# Editing a minibinder against ribosomal RNA methyltransferase H

The target is ribosomal RNA large subunit methyltransferase H from Flavobacteriales, an enzyme that adds a methyl group to ribosomal RNA.

Target sequence: MNINLIVIGKTDQAAIKTLIADYKKRINHFAKFSILEIPDVRVSKKTSTKEQKRLEAEELEKYIDKSHITILLDEKGKEYTSQQFAQLLQKQMNTGIKTLNFIIGGPFGFDQRFYDAKYPQLAFSKMTFSHQMIRIFVTEQIYRGFTILNNLPYHHN

The site spans two helical stretches, Ala15 to Arg26 and Gln132 to Arg144, with loop residues Gln13, Met127 to Ser130, and Tyr154. The binder is a helical protein of 73 residues.

Starting sequence: SEREFRLALFEIGLALLEEEKREYLSEEFLEFVERFLRRYADGIAEEYGLSEERARRIFEEVREEIRRRVRRR

Folding the sequences together gives this model.
């Protein structure tokens, strides 16, 4: 299974880049994992939040296909424990679908078209994090999910 | 080496706290960052030639130093 983490904008904090690279290497032991950093959309001071979300949605849709499983990472989504998230990964792998996408929206969230498409929405924490920190936390949670599924000594109940 | 392991944990911990740039760092947020660092330390200890027990002791020393820095102005 190919797993993609799709984010808007570059990861530009050095320590976070290093952490993500470490966890990406570890995840790739279990599944092909990629982080897709799409370019920030061009906006001005006159660009509304609705218009920015629309432009971001147009870029994001270039990476999404109807044959994929796509999950929105949204703080308003369903909150999962690490055990529940591991079960979610296992269920997706059992479908035989080759591609699983996790998407982090822009600073204003997702355009309405993504909510209308009825993609599942998932949250790992109730806490609000910076866009950079969310990337590492999600990457770590994906790794932890695989360690649970493989009974490795990383996750402690 | 232990020195490199300690420095890596310390730099990562401070970078995570600085990324949030909060006037007040809640105990909940600090605990979350510390749990993340502990898991990371456990995951890389072998790469630095450290036993699990030794890596955890070094983590606790780093945790205390991070908390001392957070309490200072």
């Amino acid at each position: 299974m190919n797993i993609n983490l799709i984010v808007i904008g570059k990861t530009d904090q050095a320590a976070i880049k290093t952490l993500i690279a470490d966890y990406k290497k570890r995840i790739n032991h279990f599944a092909k994992f990629s982080i897709l950093e799409i370019p920030d959309v061009r906006v001005s001071k006159k660009t509304s939040t609705k218009e920015q979300k629309r432009l971001e949605a147009e870029e994001l849709e270039k990476y999404i296909d109807k044959s994929h499983i796509t999950i929105l990472l949204d703080e308003k989504g369903k909150e999962y424990t690490s055990q529940q998230f591991a079960q979610l990964l296992q269920k997706q792998m059992n479908t035989g679908i080759k591609t699983l996408n996790f998407i982090i929206g822009g600073p204003f969230g997702f355009d309405q078209r993504f909510y209308d498409a009825k993609y599942p929405q998932l949250a790992f924490s109730k806490m609000t994090f910076s866009h950079q920190m969310i990337r590492i936390f999600v990457t770590e949670q994906i790794y932890r999910g695989f360690t649970i599924l493989n009974n490795l000594p990383y996750h402690h109940n | 080496s232990e020195r490199e392991f300690r420095l890596a944990l310390f730099e990562i911990g401070l970078a995570l706290l600085e990324e949030e740039k909060r006037e007040y760092l809640s105990e909940e947020f600090l605990e979350f960052v510390e749990r993340f660092l502990r898991r990371y330390a456990d995951g890389i200890a072998e790469e630095y030639g450290l036993s699990e027990e030794r890596a955890r002791r070094i983590f606790e020393e780093v945790r205390e130093e991070i908390r001392r820095r957070v309490r200072r102005r």

All structures and binding effects here are computed, not measured. Each step edits the template, meaning the best design so far. The first template is the starting design, which has no reliable modelled position on the target.

## 1. E20K and R56E

Binder Glu20 lies in a loop and Arg56 in helix 3, and neither has contacts that can be assigned. How does predicted affinity change when both charges are reversed?

It falls. The variant also lacks a reliable position, so there are no contacts to explain the drop. Both edits are discarded.

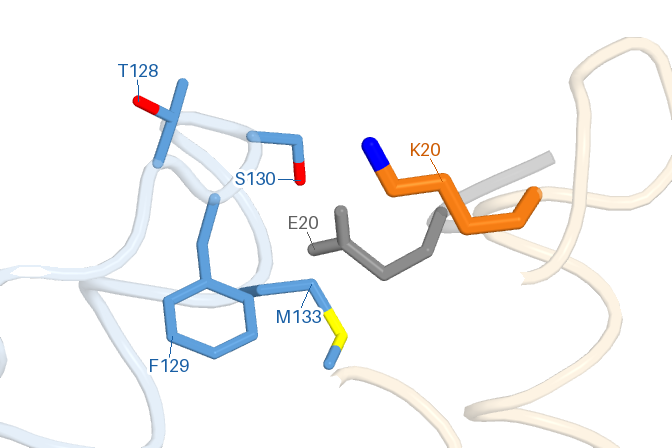
E20K near target Thr128, Phe129, Ser130 and Met133, with the old side chain gray, the new one orange and target residues blue. Throughout, dashed lines are the polar contacts of just the one model drawn; only those that persist from model to model count as bonds in the text.

## 2. E19Q and I44F

Binder Glu19 in helix 1 and Ile44 in helix 2 likewise have no assignable contacts. Would E19Q with I44F likely compromise the binder's hold?

No, the hold is predicted to tighten, and the binder now settles into a definite position. Gln19 rests against target Ile16, Gln132 and Met133 and hydrogen-bonds to Ser130. Phe44 lies against target Asp22, Tyr23 and Arg26.

A neutral amide is probably easier to bury than a charge, and an aromatic ring offers a broad face to tyrosine and arginine. Neither edit can be credited alone, and both enter the template.

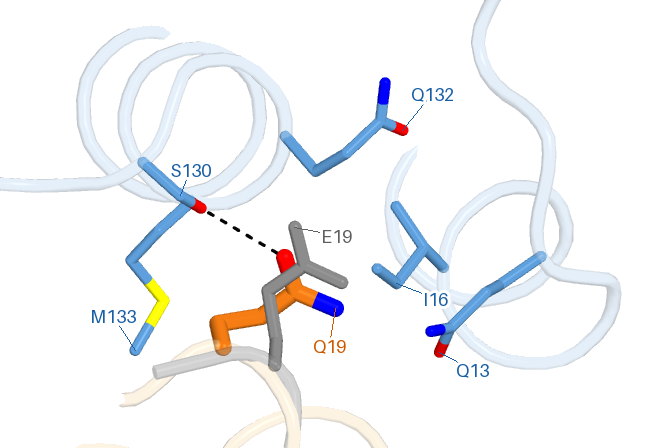
E19Q with target Gln13, Ile16, Ser130, Gln132 and Met133.

## 3. F36V and R39M

In binder helix 2, Phe36 nestles among target Leu19, Tyr23, Ile136 and Glu140, while Arg39 sits near the similarly charged target Arg144. Do F36V and R39M make the binder less effective?

Yes, far less effective by prediction, and it can no longer be placed reliably. Valine probably leaves empty much of the space the ring filled, though R39M may share the blame. The template stands.

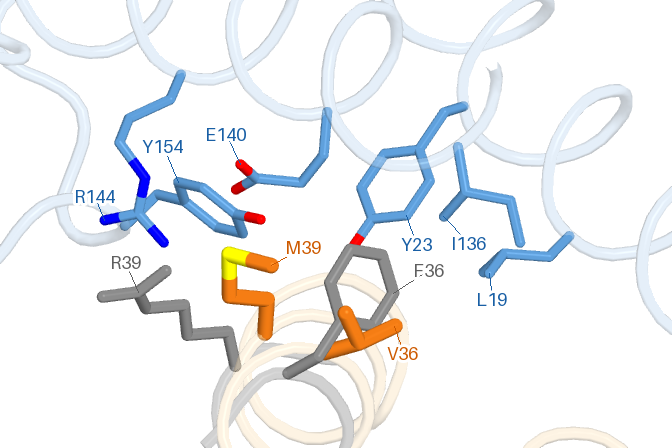
F36V and R39M with target Leu19, Tyr23, Ile136, Glu140, Arg144 and Tyr154.

## 4. L16Y

Binder Leu16, in helix 1, leans on target Met133. What does L16Y do to the predicted strength of the complex?

It weakens it greatly, leaving no dependable binding position. Tyrosine's rigid ring and polar hydroxyl may fit poorly in a hydrophobic spot that accommodates leucine. Leu16 stays.

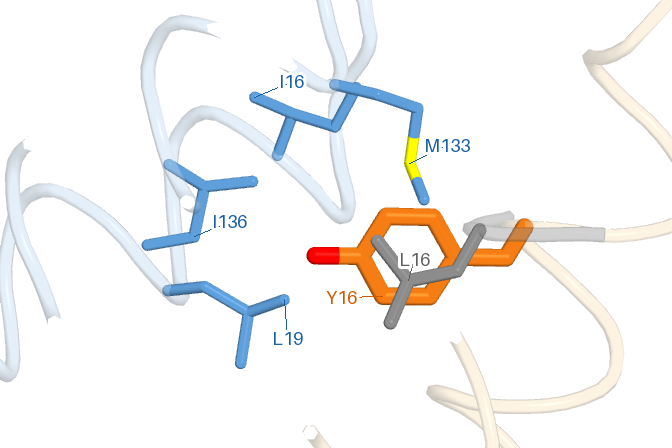
L16Y with target Ile16, Leu19, Met133 and Ile136.

## 5. I12V and F29W

Binder Ile12 in helix 1 touches target Leu19, and binder Phe29 in helix 2 touches target Met133. Is the I12V and F29W variant predicted to be affinity-enhancing, affinity-reducing or neutral?

It is strongly affinity-reducing, and its placement becomes uncertain. Valine may reach target Leu19 less well, or tryptophan may crowd target Met133. The pairing cannot separate these possibilities, and neither edit is kept.

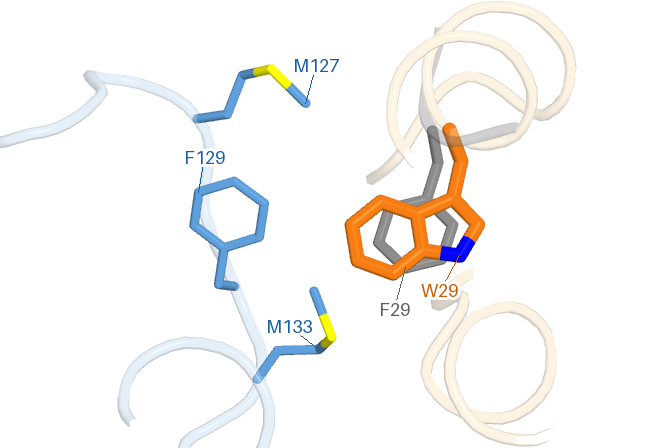
F29W with target Met127, Phe129 and Met133.

## 6. R39D and F44Y

Binder Arg39 is close to target Arg144, and binder Phe44 covers target Asp22, Tyr23 and Arg26. What change in predicted affinity follows from R39D with F44Y?

It falls steeply, and the model loses track of where the binder sits. Aspartate might seem a natural partner for target Arg144, but it is a poor helix former and target Glu140 is also nearby. The new hydroxyl at binder position 44 could equally be at fault. Both edits are dropped.

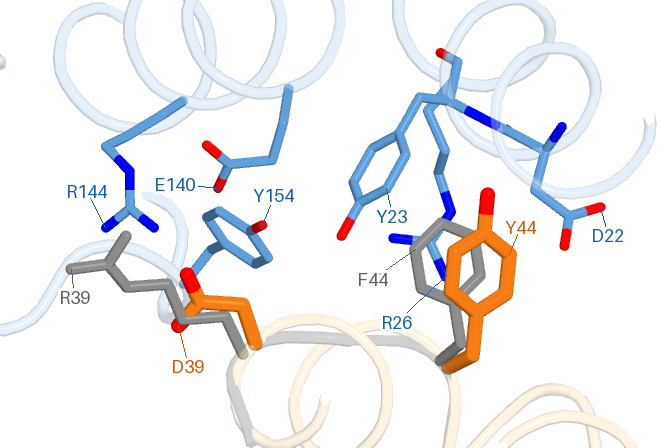
R39D and F44Y, overlaid on the template's pose, with target Asp22, Tyr23, Arg26, Glu140, Arg144 and Tyr154.

## 7. F36Y

Binder Phe36 contacts target Leu19, Tyr23, Ile136 and Glu140. Would F36Y, which adds only a hydroxyl, likely compromise the hold?

Yes, the predicted hold is severely compromised, and no clear binding position survives. This lone edit shows how selective the position is in the model. The largely hydrophobic pocket probably lacks room for the hydroxyl, or buries it without a well-placed partner. Phe36 remains.

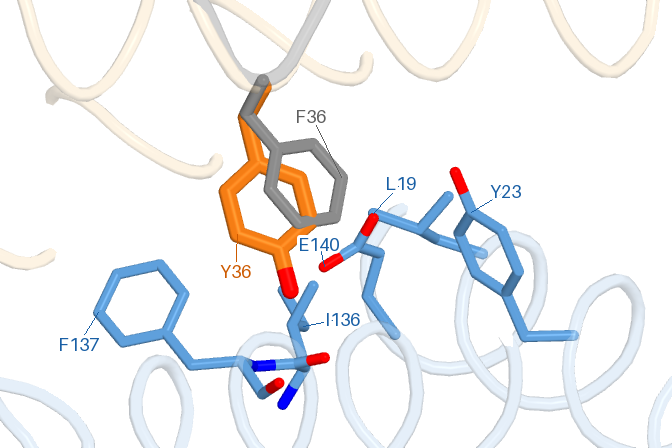
F36Y with target Leu19, Tyr23, Ile136, Phe137 and Glu140.

## 8. A15E and F36N

Binder Ala15, in helix 1, grazes target Gln13, Ala15 and Ile16, while binder Phe36 fills the pocket beside target Ile136. Do A15E and F36N render the binder less effective?

Yes, it is predicted to be much less effective, with no settled position. Small, polar asparagine is a plausible cause, since every replacement of Phe36 so far has accompanied a large loss. The new charge at binder position 15 may contribute too. The template is unchanged.

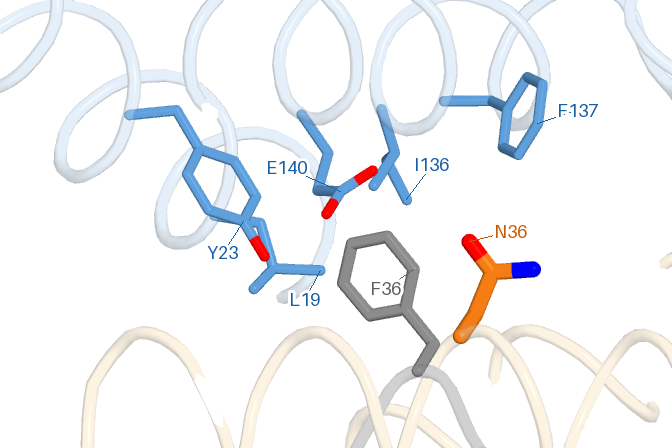
F36N with target Leu19, Tyr23, Ile136, Phe137 and Glu140.

## 9. E11Q

Binder Glu11, in helix 1, only brushes target Ala15. What does removing its charge with E11Q do to the complex?

The predicted complex weakens and its arrangement becomes uncertain. So faint a contact does not explain the result, although the charge might help stabilize the binder's own helix. Glu11 is retained.

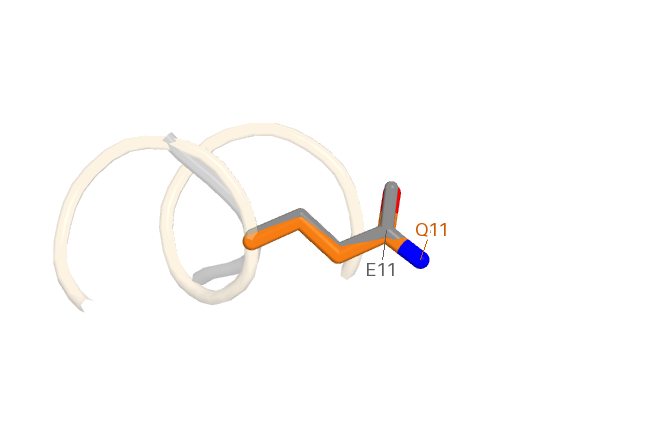
E11Q, with no target residue close enough to be drawn.

## 10. A15L and F44Y

Binder Ala15 lightly contacts target Gln13, Ala15 and Ile16, and binder Phe44 rests on target Asp22, Tyr23 and Arg26. How would you classify the predicted effect of A15L with F44Y: enhancing, reducing or neutral?

It is strongly affinity-reducing, and the binder's position is again unresolved. F44Y has now appeared in two large losses, which casts suspicion on its hydroxyl. Both enlargements of binder Ala15 have also fared badly, so space there may be tight. None of these edits is isolated, and the template stays as it is.

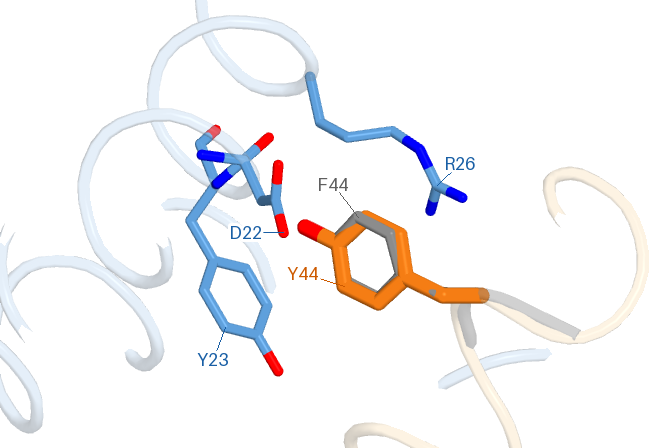
F44Y, overlaid on the template's pose, with target Asp22, Tyr23 and Arg26.

## 11. R39E

Binder Arg39 places a positive charge near target Arg144. How does predicted affinity respond to reversing that charge with R39E?

It falls, even though Glu39 forms a salt bridge with target Arg144 and touches Tyr154. Elsewhere, binder Lys21 loses contact with target Thr128 and Ser130, and binder Tyr40 with target Tyr23.

The new charge pair evidently does not outweigh what is given up. Arginine may suit this spot because the acidic target Glu140 is also close. Arg39 stays.

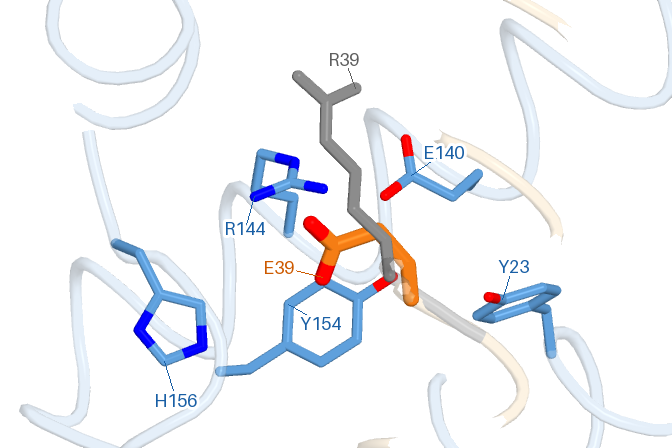
R39E with target Tyr23, Glu140, Arg144, Tyr154 and His156.

## 12. F29W and Y40I

Binder Phe29 touches target Met133. Binder Tyr40, also in helix 2, lies against target Leu19, Asp22 and Tyr23 and hydrogen-bonds to Asp22. Would F29W with Y40I likely compromise the hold?

Yes, the modelled hold is far weaker, and the binder has no trustworthy placement. Isoleucine cannot supply tyrosine's hydrogen bond or flat ring. However, F29W also appeared in an earlier large loss, so either edit could be responsible. Neither is carried forward.

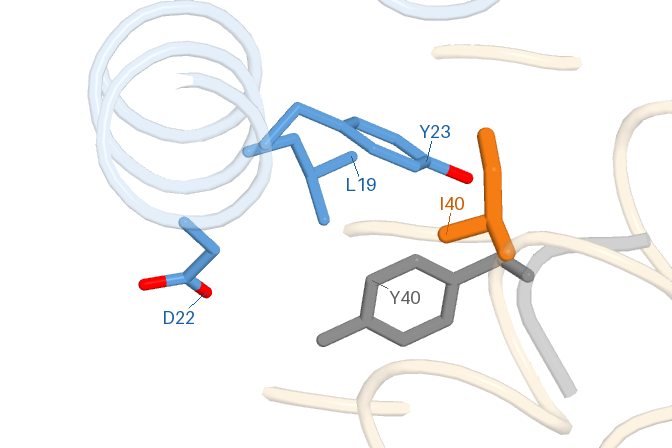
Y40I with target Leu19, Asp22 and Tyr23.

## 13. I12F

Binder Ile12 contacts only Leu19 on the target. Does I12F make the binder less effective?

No, it is predicted to be far more effective. Phe12 spreads across target Ala15, Thr18 and Leu19, probably burying helix surface that isoleucine leaves uncovered.

Binder Gln19 gains a hydrogen bond to target Gln13 and loses contact with Gln132, while binder Lys21 lets go of target Thr128 and Ser130. Those Lys21 contacts therefore seem dispensable. I12F joins the template.

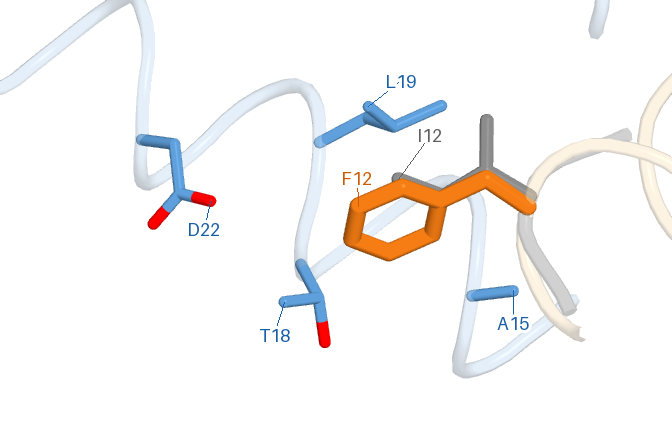
I12F with target Ala15, Thr18, Leu19 and Asp22.

## 14. R38E

Binder Arg38, in helix 2, makes no lasting contact with the target. What does R38E do to the predicted strength of the complex?

It strengthens it, although Glu38 makes no lasting contact either. Binder Lys21 regains target Thr128 and Ser130, and binder Gln19 loses its hydrogen bond to target Gln13. These shifts do not clearly explain the gain, which may come from a better charge balance along an arginine-rich stretch of the binder. R38E enters the template.

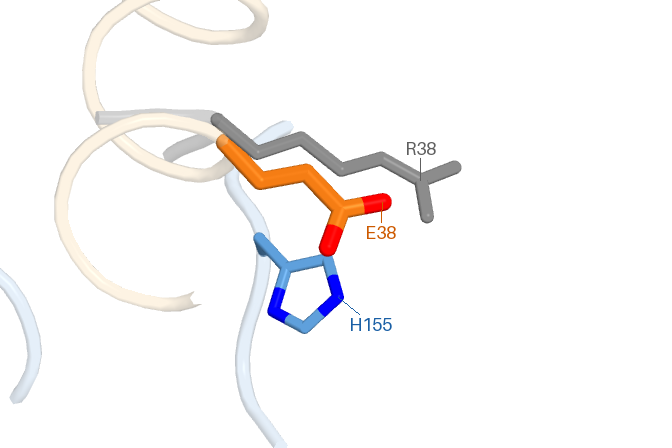
R38E with target His155.

## 15. L7A and A8R

Binder Leu7 and Ala8, both in helix 1, have no persistent target contacts. Is the L7A and A8R variant expected to enhance affinity, reduce it or be neutral?

It is about neutral. Ala7 stays clear of the target, Arg8 skims target Thr18, and binder Glu18 gains a hydrogen bond to target Gln13. Such peripheral contacts are probably too exposed to add much. The template is kept.

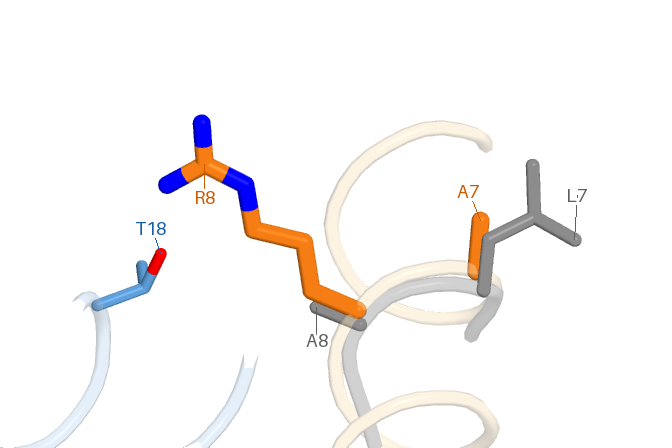
L7A and A8R with target Thr18.

## 16. A8R

Binder Ala8 sits just outside the interface. How does predicted affinity change with A8R alone?

It holds roughly steady. Arg8 brushes target Thr18 and Asp22 without forming a salt bridge, and binder Lys21 loses contact with target Thr128. Comparison with the previous step suggests that L7A also matters little. The edit is not adopted.

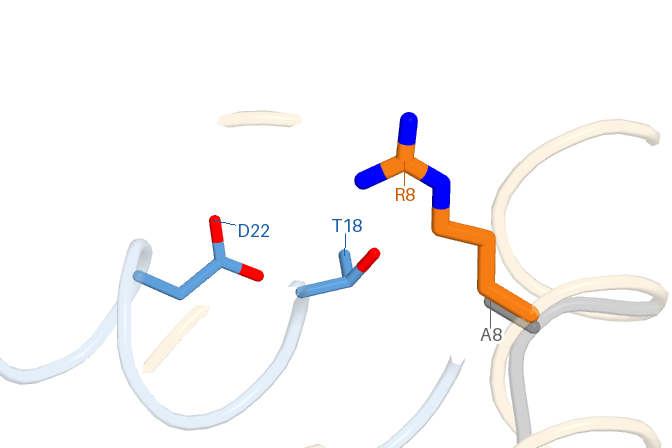
A8R with target Thr18 and Asp22.

## What this target wants from a binder

The best design comes from step 14 and carries I12F, E19Q, R38E and I44F. It is predicted to bind far better than the start, with a well-defined interface.

Final sequence: SEREFRLALFEFGLALLEQEKREYLSEEFLEFVERFLERYADGFAEEYGLSEERARRIFEEVREEIRRRVRRR

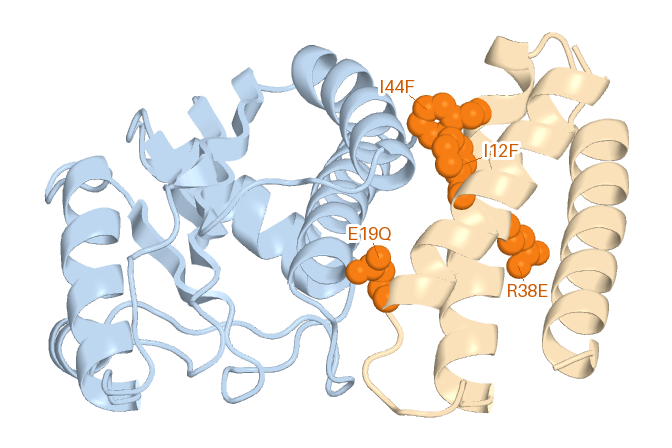
The whole final complex, with the target pale blue, the binder pale orange and side chains that differ from the start as orange spheres.

The predictions favor a hydrophobic, largely aromatic binding face. From binder helix 1, Phe12 covers target Ala15, Thr18 and Leu19, and Leu16 meets target Ile16, Leu19 and Met133. From helix 2, Phe29 and the untested Phe32 cover target Met127 and Phe129, while Phe36 fills the pocket by target Tyr23 and Ile136. Binder Tyr40 and Phe44 lie along target Asp22 and Tyr23.

Polar partners border this core. Binder Gln19 hydrogen-bonds to target Ser130, and binder Tyr40 to target Asp22. Target Arg26 engages binder Glu47 and the backbone of binder Gly43. Binder Arg39 forms a salt bridge with target Glu140 despite nearby Arg144. Without direct contact, glutamate is favored at binder positions 11 and 38.

The predictions argue most clearly against tyrosine at binder positions 16 and 36, glutamate at 39 and glutamine at 11. Tryptophan at 29, tyrosine at 44, isoleucine at 40, smaller residues at 12 or 36 and larger ones at 15 are also suspect, though each appears only alongside another edit.